# A nanobody against MazF

The target is the mRNA interferase MazF from unclassified Candidatus Kentron, possibly one domain of the full protein. Its site spans strands, a short helix and an adjoining loop, mixing basic and nonpolar side chains.

Target sequence: MPSMTTYNFGDVVLVGFPFTDLQTTKKRPAVVISRKTYQQNRPDVILMAVTSRIRQPLATGEAMLKDWQVAGLARPSVLKPLIATLEQRRIVKVMGRLSVADMADLDVLIQTILGNSPHE

Starting nanobody: QVQLQESGGGLVQPGGSLRLSCAASGDTSSIYDVGWYRQSPGKQRELVATIDDDGDTFHVYSVKGRFTISRENAKNAWYLQMNSLKPEDTGVYYCHAELVKPGDSWGQGTQVTVSS

Computed backbone of the complex, before any changes:
């Protein structure tokens, strides 16, 4: 059955491995970036990838999570500009939620990655 | 369900070494991430080290270079090698498993005492 659960922008969730080879069964953390109103009208959620494999310097579109432990992550982690739409039922569980500071950085990162200007 | 059993704790002098073990039973294929935590009397449980199913590790600053988390190839046992032990490392050490299912699992804890 479709889930009646909606998720908040900035929720950290464990999901079926949407950001790598579809032949693996691994689960990885991701951050919810879709609005509740979007989720209420569709069976899916839009997610941004999280990785603990950190390489300096960070690439364009990446952001370090300052408060990873409060967010429910097991290691220092980076937001990656890998965005996917997945069915809500692929979310295994909520691990936590980004801090206020990290949520502000996520908002900036989305504006860096996604265009909404007519000059683009 | 997943059950965790810690062992290897004990009394050791400063500068000494201990190796903690965590053995898992039950639905061990559901384990996504394993961590060691410790709790001193009157304090909150704190993270020490983590390892995931790819073998990627993290150690908190206070133990980095002294403690090493590792796992057995079969993914049903994990270890914490503790070298150069200090009195502030004293506490109950817990194994924790994060699962690819709702919920998580904790062991019962093993006491580590570093005292001269």
């Amino acid at each position: 059955m479709p889930s009646m659960t909606t998720y908040n922008f900035g929720d950290v969730v464990l999901v079926g491995f949407p950001f790598t080879d579809l032949q693996t069964t691994k689960k990885r953390p991701a951050v919810v970036i879709s609005r509740k109103t979007y989720q209420q009208n569709r069976p899916d959620v839009i997610l941004m990838a999280v990785t603990s494999r950190i390489r300096q310097p960070l690439a364009t579109g990446e952001a370090m999570l300052k408060d990873w432990q409060v967010a429910g992550l097991a290691r220092p982690s980076v937001l990656k500009p890998l965005i996917a739409t997945l069915e809500q039922r692929r979310i295994v569980k909520v691990m936590g939620r980004l801090s206020v500071a990290d949520m502000a950085d996520l908002d900036v990162l989305i504006q860096t990655i996604l265009g909404n200007s007519p000059h683009e | 369900q997943v059950q965790l059993q810690e062992s290897g704790g004990g009394l050791v002098q400063p500068g000494g070494s201990l190796r903690l073990s965590c053995a898992a039973s039950g639905d061990t294929s559901s384990i996504y991430d394993v961590g060691w935590y410790r709790q001193s009397p009157g304090k909150q449980r704190e993270l020490v080290a983590t390892i995931d199913d790819d073998g990627d590790t993290f150690h908190v600053y206070s133990v980095k270079g002294r403690f090493t988390i590792s796992r057995e190839n079969a993914k049903n046992a994990w270890y914490l090698q503790m070298n150069s032990l200090k009195p502030e490392d004293t506490g109950v050490y817990y194994c924790h498993a994060e699962l690819v299912k709702p919920g998580d699992s904790w062991g019962q804890g093993t006491q580590v005492t570093v005292s001269s």

All structures and binding effects here are computed, and however believable, none is measured. Numbering is sequential along each chain, not by an antibody scheme. Substitutions are always in the binder, and each mutant is built from and compared with the working design, the best so far.

## Around target R75

Problem: Binder T50 hydrogen-bonds to target R75 and the A74 backbone, while binder D54 forms salt bridges with target K26 and R28. What follows from T to V at position 50 and D to Q at position 54?

Solution: The modelled interaction gets much weaker, with no reliable pose. Losing a hydroxyl, a charge or both may be responsible.

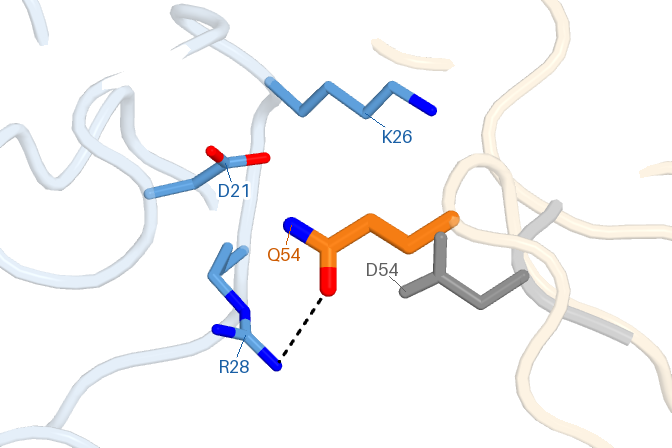
D to Q at position 54 near target K26 and R28, with the old side chain gray, the new one orange and target residues blue. Throughout, dashed lines are the polar contacts of just the one model drawn; the text follows the consensus of the predictions, so the two can differ.

Problem: Binder D52 lies against target R75 in a salt bridge, and the backbone of binder L99 bonds to target K93. How do D to P at position 52 and L to T at position 99 fare?

Solution: The pair is predicted to destabilize the complex greatly. Both residues restrict backbone shape, which may disturb the loops.

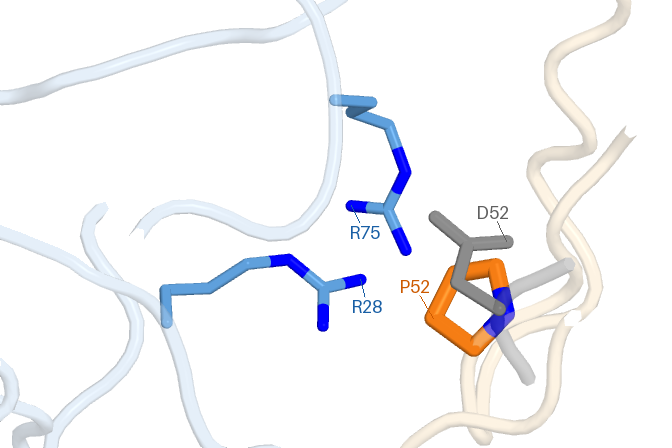
D to P at position 52 near target R28 and R75.

Problem: Binder F58 rests on target W68, R75 and P76, and binder D54 pairs with target K26 and R28. What about D to N at position 54 with F to D at position 58?

Solution: This mutant is far inferior by the score. Aspartate is probably a poor replacement for a ring on a largely nonpolar surface, though position 54 may contribute.

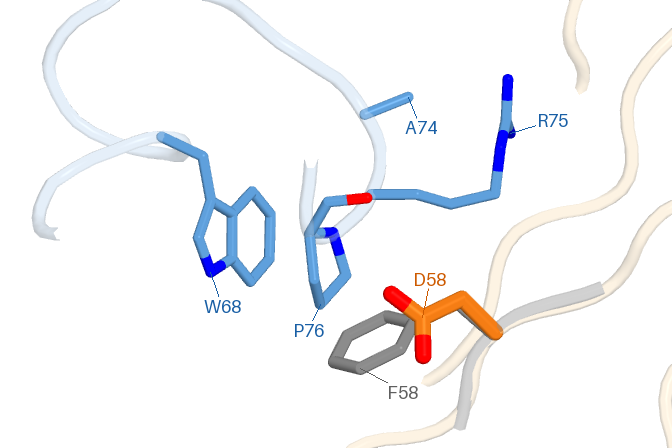
F to D at position 58 near target W68, R75 and P76.

Problem: Binder D33 forms a salt bridge with target R75, which binder I51 only grazes. What do D to E at position 33 and I to L at position 51 do?

Solution: Predicted binding falls sharply. Both substitutions are conservative, and the contacts do not explain the loss.

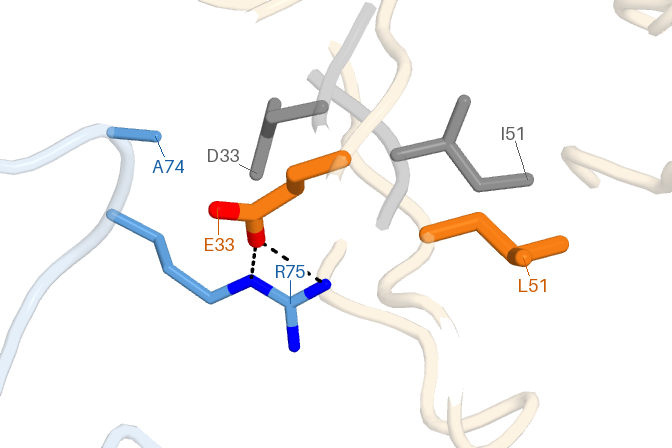
D to E at position 33 and I to L at position 51 near target A74 and R75.

Problem: Binder D52 and D56 pair with target R75 and R53 respectively, and binder F58 covers target W68. What happens with D to N at position 52, D to Y at position 56 and F to G at position 58?

Solution: The modelled interaction becomes far weaker, and the placement uncertain. Glycine would leave the ring's patch bare, one possible cause among several.

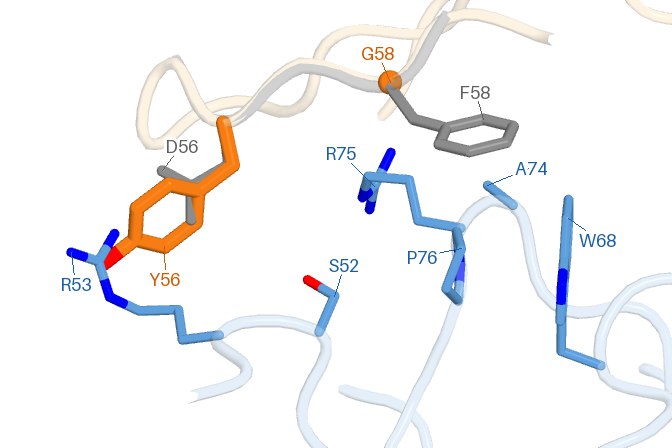
D to Y at position 56 and F to G at position 58 near target R53, W68 and R75.

Problem: Binder T50, D52 and F58 all touch target R75. What comes of T to V at position 50, D to W at position 52 and F to W at position 58?

Solution: A large destabilization is predicted. Tryptophan may crowd position 52, and valine cannot make threonine's side-chain hydrogen bonds.

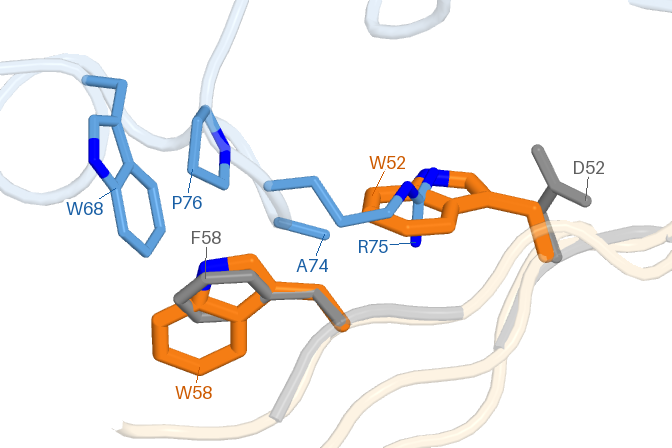
D to W at position 52 and F to W at position 58 near target W68 and R75.

Problem: Binder D52 pairs with target R75, while binder E98 holds target K93 by a salt bridge and L99 holds it through the backbone. How do D to T at position 52, E to D at position 98 and L to R at position 99 compare?

Solution: They are far inferior by the score, and no pose is dependable. The added arginine may be repelled by this basic site, but it is not tested alone.

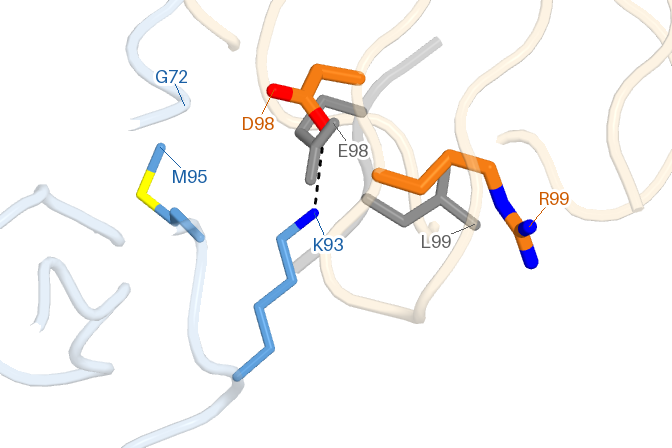
E to D at position 98 and L to R at position 99 near target K93 and M95.

Problem: Binder D52 has its salt bridge with target R75. What does D to S at position 52 do by itself?

Solution: The modelled interaction gets stronger, and this mutant becomes the working design. Binder S52 hardly reaches target R75, so the salt bridge is dispensable. Serine may fit more easily or relieve crowding among the binder's aspartates.

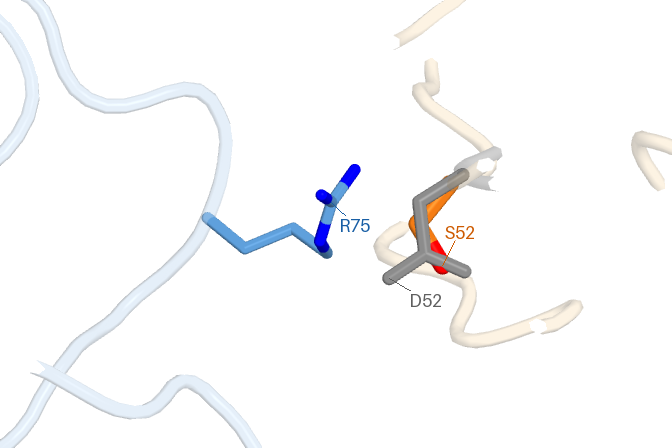
D to S at position 52 near target R75.

## Facing the target's strands

Problem: Binder D53 pairs with target R28, binder D54 with target K26 and R28, and the binder G103 backbone bonds to target K93. What results from D to S at position 53, D to P at position 54 and G to D at position 103?

Solution: The complex is predicted to be much less stable. Removing both acids while stiffening CDR2 could be the cause.

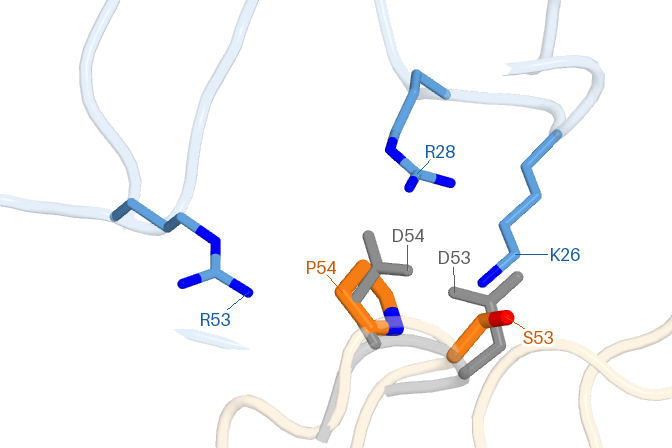
D to S at position 53 and D to P at position 54 near target K26 and R28.

Problem: Binder V100 leans on target K27, and binder P102 brushes target V92 and K93. How does the design respond to V to E at position 100 and P to D at position 102?

Solution: The modelled interaction weakens greatly. Despite the nearby target lysines, this spot may favor nonpolar contact over charge.

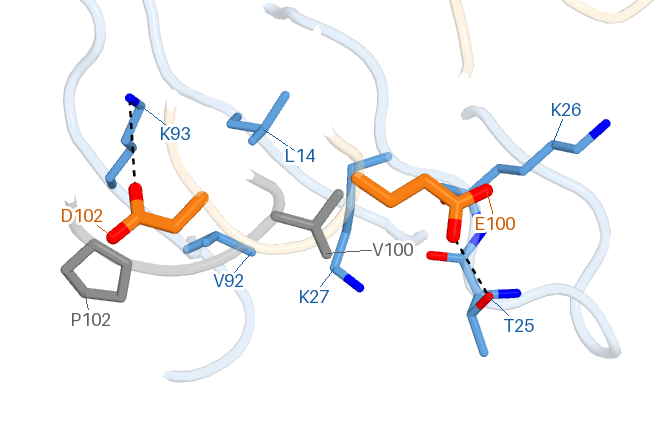
V to E at position 100 and P to D at position 102 near target K27, V92 and K93.

Problem: Binder Y32 sits on target L14, binder I51 skims target R75, and binder G103 bonds to target K93. What about Y to H at position 32, I to V at position 51 and G to S at position 103?

Solution: By the score, the mutant is far inferior. The smaller, more polar histidine may cover target L14 poorly, though the effects cannot be separated.

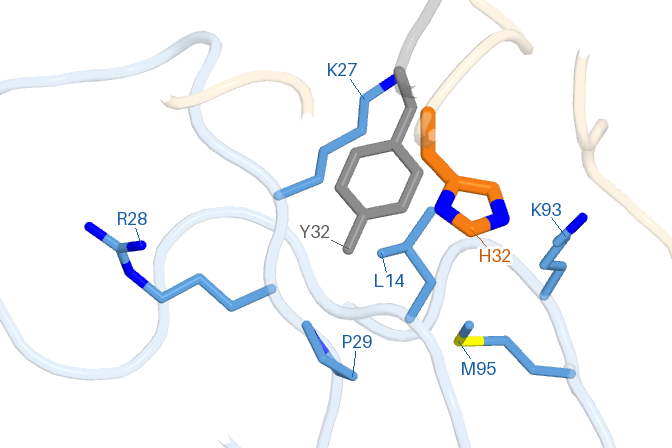
Y to H at position 32 near target L14, K27 and M95.

## The target W68 patch and its surroundings

Problem: Binder D33 pairs with target R75, binder F58 lies on target W68, R75 and P76, and binder L99 bonds to target K93. What follows from D to R at position 33, F to Y at position 58 and L to I at position 99?

Solution: These substitutions are predicted to destabilize the complex severely. Replacing an acid with arginine beside target R75 plausibly causes repulsion.

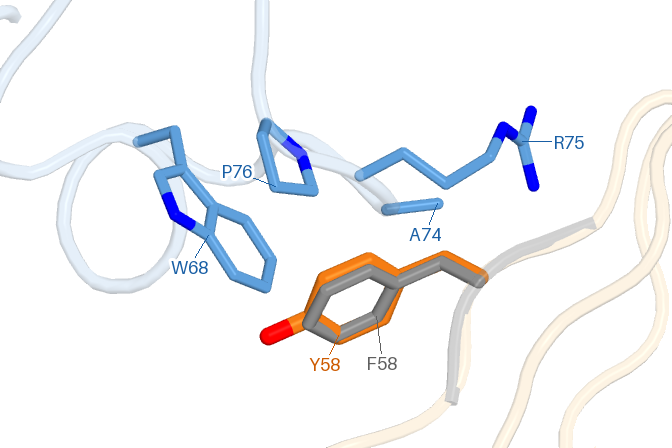
F to Y at position 58 near target W68, R75 and P76.

Problem: With binder F58 on that same patch, what does F to Y at position 58 do alone?

Solution: Predicted binding is about unchanged, so F58 stays. Tyrosine keeps the same contacts, which points to position 33 or 99 as the previous mutant's trouble.

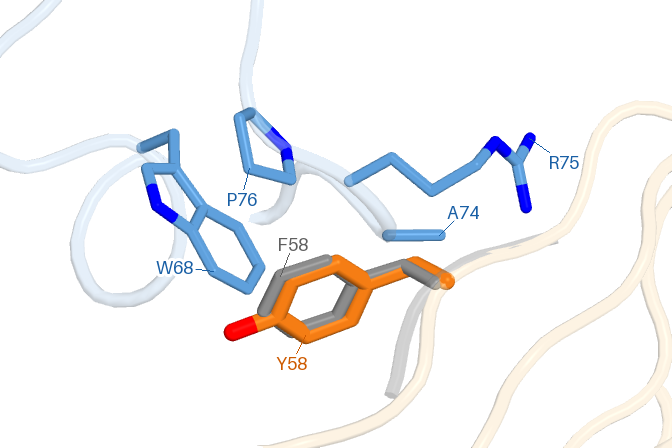
F to Y at position 58 beside target W68, A74, R75 and P76.

Problem: Binder D56 lies against target R53 in a salt bridge, and binder G103 has its backbone bond to target K93. How do D to I at position 56 and G to P at position 103 fare?

Solution: The pair is predicted to stabilize the complex and joins the working design. Binder I56 nestles against target S52, R53 and R75, while binder P103 makes no lasting contact. Binder V100 now touches target V92, and binder D54 trades target K26 for R53. Broader packing may outweigh the lost bonds, but neither substitution is isolated.

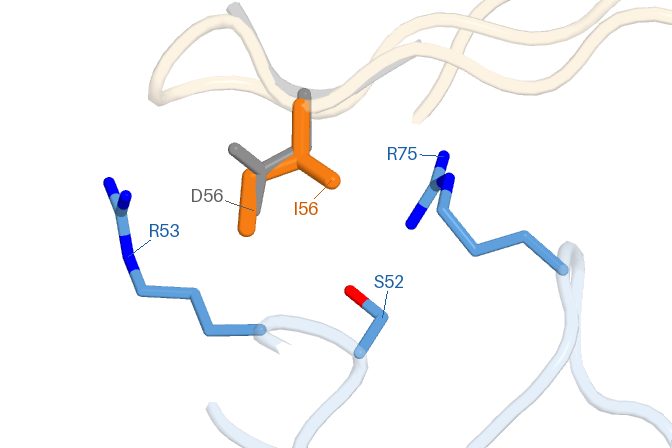
D to I at position 56 near target S52, R53 and R75.

Problem: Binder F58 still covers target W68, R75 and P76. What is the effect of F to W at position 58?

Solution: The modelled interaction holds roughly level, and F58 is retained. The larger ring meets the same residues, so extra size apparently adds little.

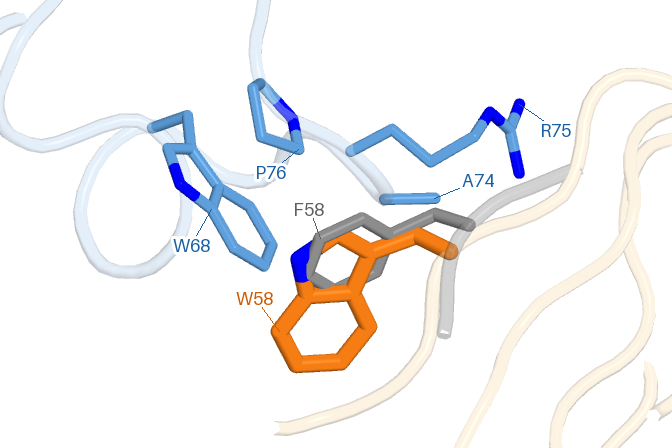
F to W at position 58 near target W68, R75 and P76.

## Across the binder's loops

Problem: Binder Y32 contacts target L14 and K27, and binder V100 contacts target V92. What happens with Y to D at position 32 and V to I at position 100?

Solution: The mutant is far inferior by the score, with no trustworthy pose. Aspartate probably cannot replace the ring's packing.

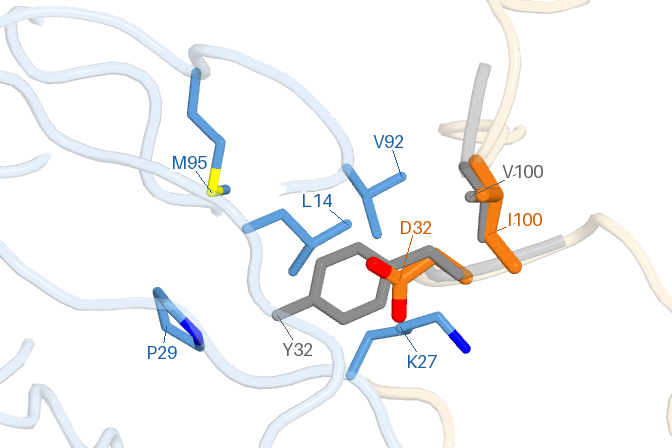
Y to D at position 32 and V to I at position 100 near target L14, K27 and V92.

Problem: Starting from the same contacts, what about Y to P at position 32 with V to I at position 100?

Solution: Again the modelled interaction gets much weaker. Loss of the tyrosine is a likely cause, but both mutants also carry I100.

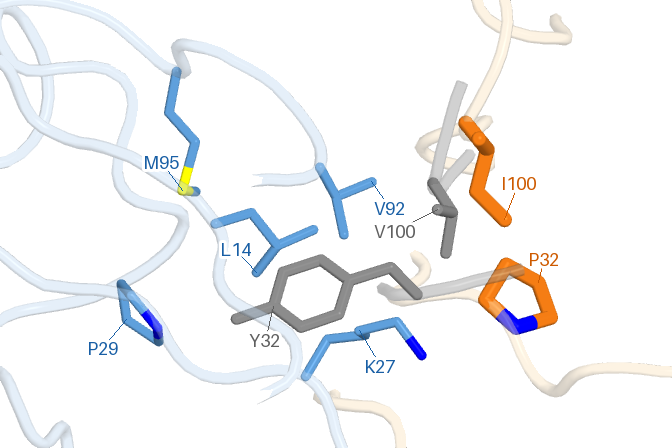
Y to P at position 32 and V to I at position 100 near target L14, K27 and V92.

Problem: Binder D33 and E98 form salt bridges with target R75 and K93 respectively, and binder P102 rests on target K93. What comes of D to Y at position 33, E to L at position 98 and P to S at position 102?

Solution: The mutant is superior by the score and becomes the working design. Binder Y33 covers target L73 and A74 and hydrogen-bonds to the G72 backbone. Binder L98 lies on target K93 and M95, and binder S102 makes a backbone bond to that lysine. Binder S52 takes over from T50 in bonding to target R75, and binder D54 loses its salt bridges. Added nonpolar contact probably compensates, though the credit cannot be divided.

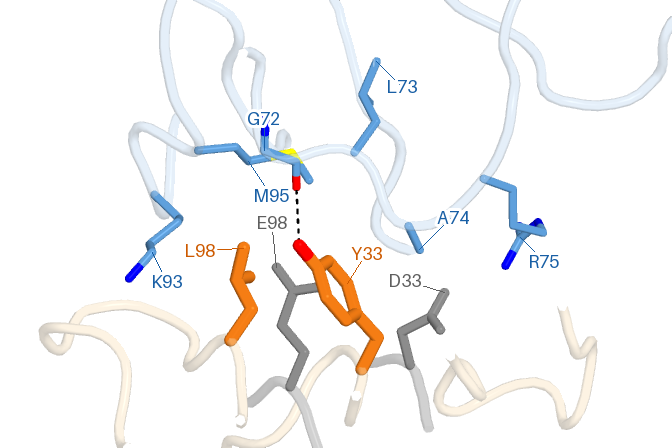
D to Y at position 33 and E to L at position 98 near target G72, L73, A74, K93 and M95.

Problem: Binder F58 remains on target W68, R75 and P76. What does F to Y at position 58 do in this setting?

Solution: Predicted stability barely moves, and F58 stays. The contacts are the same, so the hydroxyl seems to add nothing.

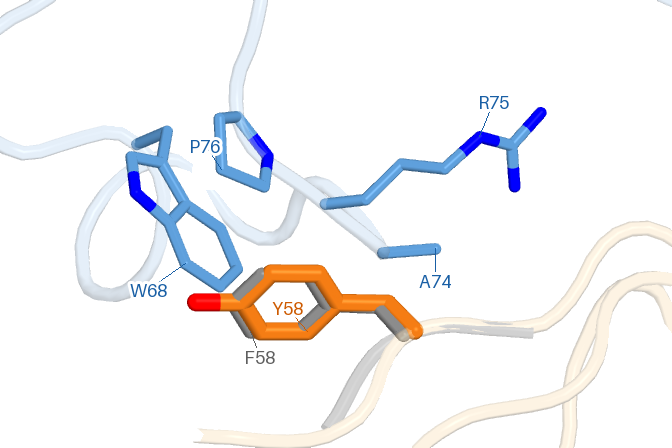
F to Y at position 58 next to target W68, R75 and P76.

## What the target favors

The best design carries Y33, S52, I56, L98, S102 and P103. It is far superior to the start by the score, and its modelled interface is confident.

Final nanobody: QVQLQESGGGLVQPGGSLRLSCAASGDTSSIYYVGWYRQSPGKQRELVATISDDGITFHVYSVKGRFTISRENAKNAWYLQMNSLKPEDTGVYYCHALLVKSPDSWGQGTQVTVSS

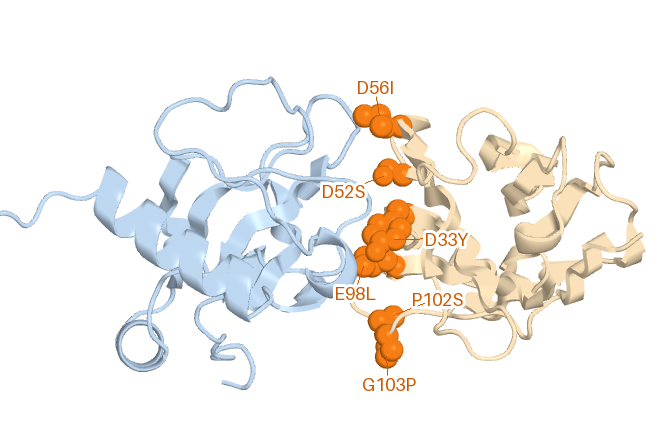
The whole final complex, with the target pale blue, the binder pale orange and side chains that differ from the start as orange spheres.

The predictions favor packing and hydrogen bonds over matching every target charge with an acid. Binder Y32 covers target L14, K27 and M95, and binder Y33 covers target L73 and A74. Binder position 58 suits an aromatic ring, whether F, Y or W, which shares target W68 with framework L47.

Small hydroxyl residues suit binder positions 50 and 52, bonding to the target A74 backbone and R75. Aliphatic side chains suit binder positions 56, 98 and 100, against target R75, M95 and V92 respectively. CDR3 also holds target V92 and K93 through backbone bonds, and binder D104 keeps a salt bridge with that lysine.

The predictions argue against removing the ring at binder position 32 or 58, the hydroxyl at 50 or the leucine at 99, and against arginine at 33 or acids at 100 and 102. These cautions are tentative, because each comes from mutants with several substitutions.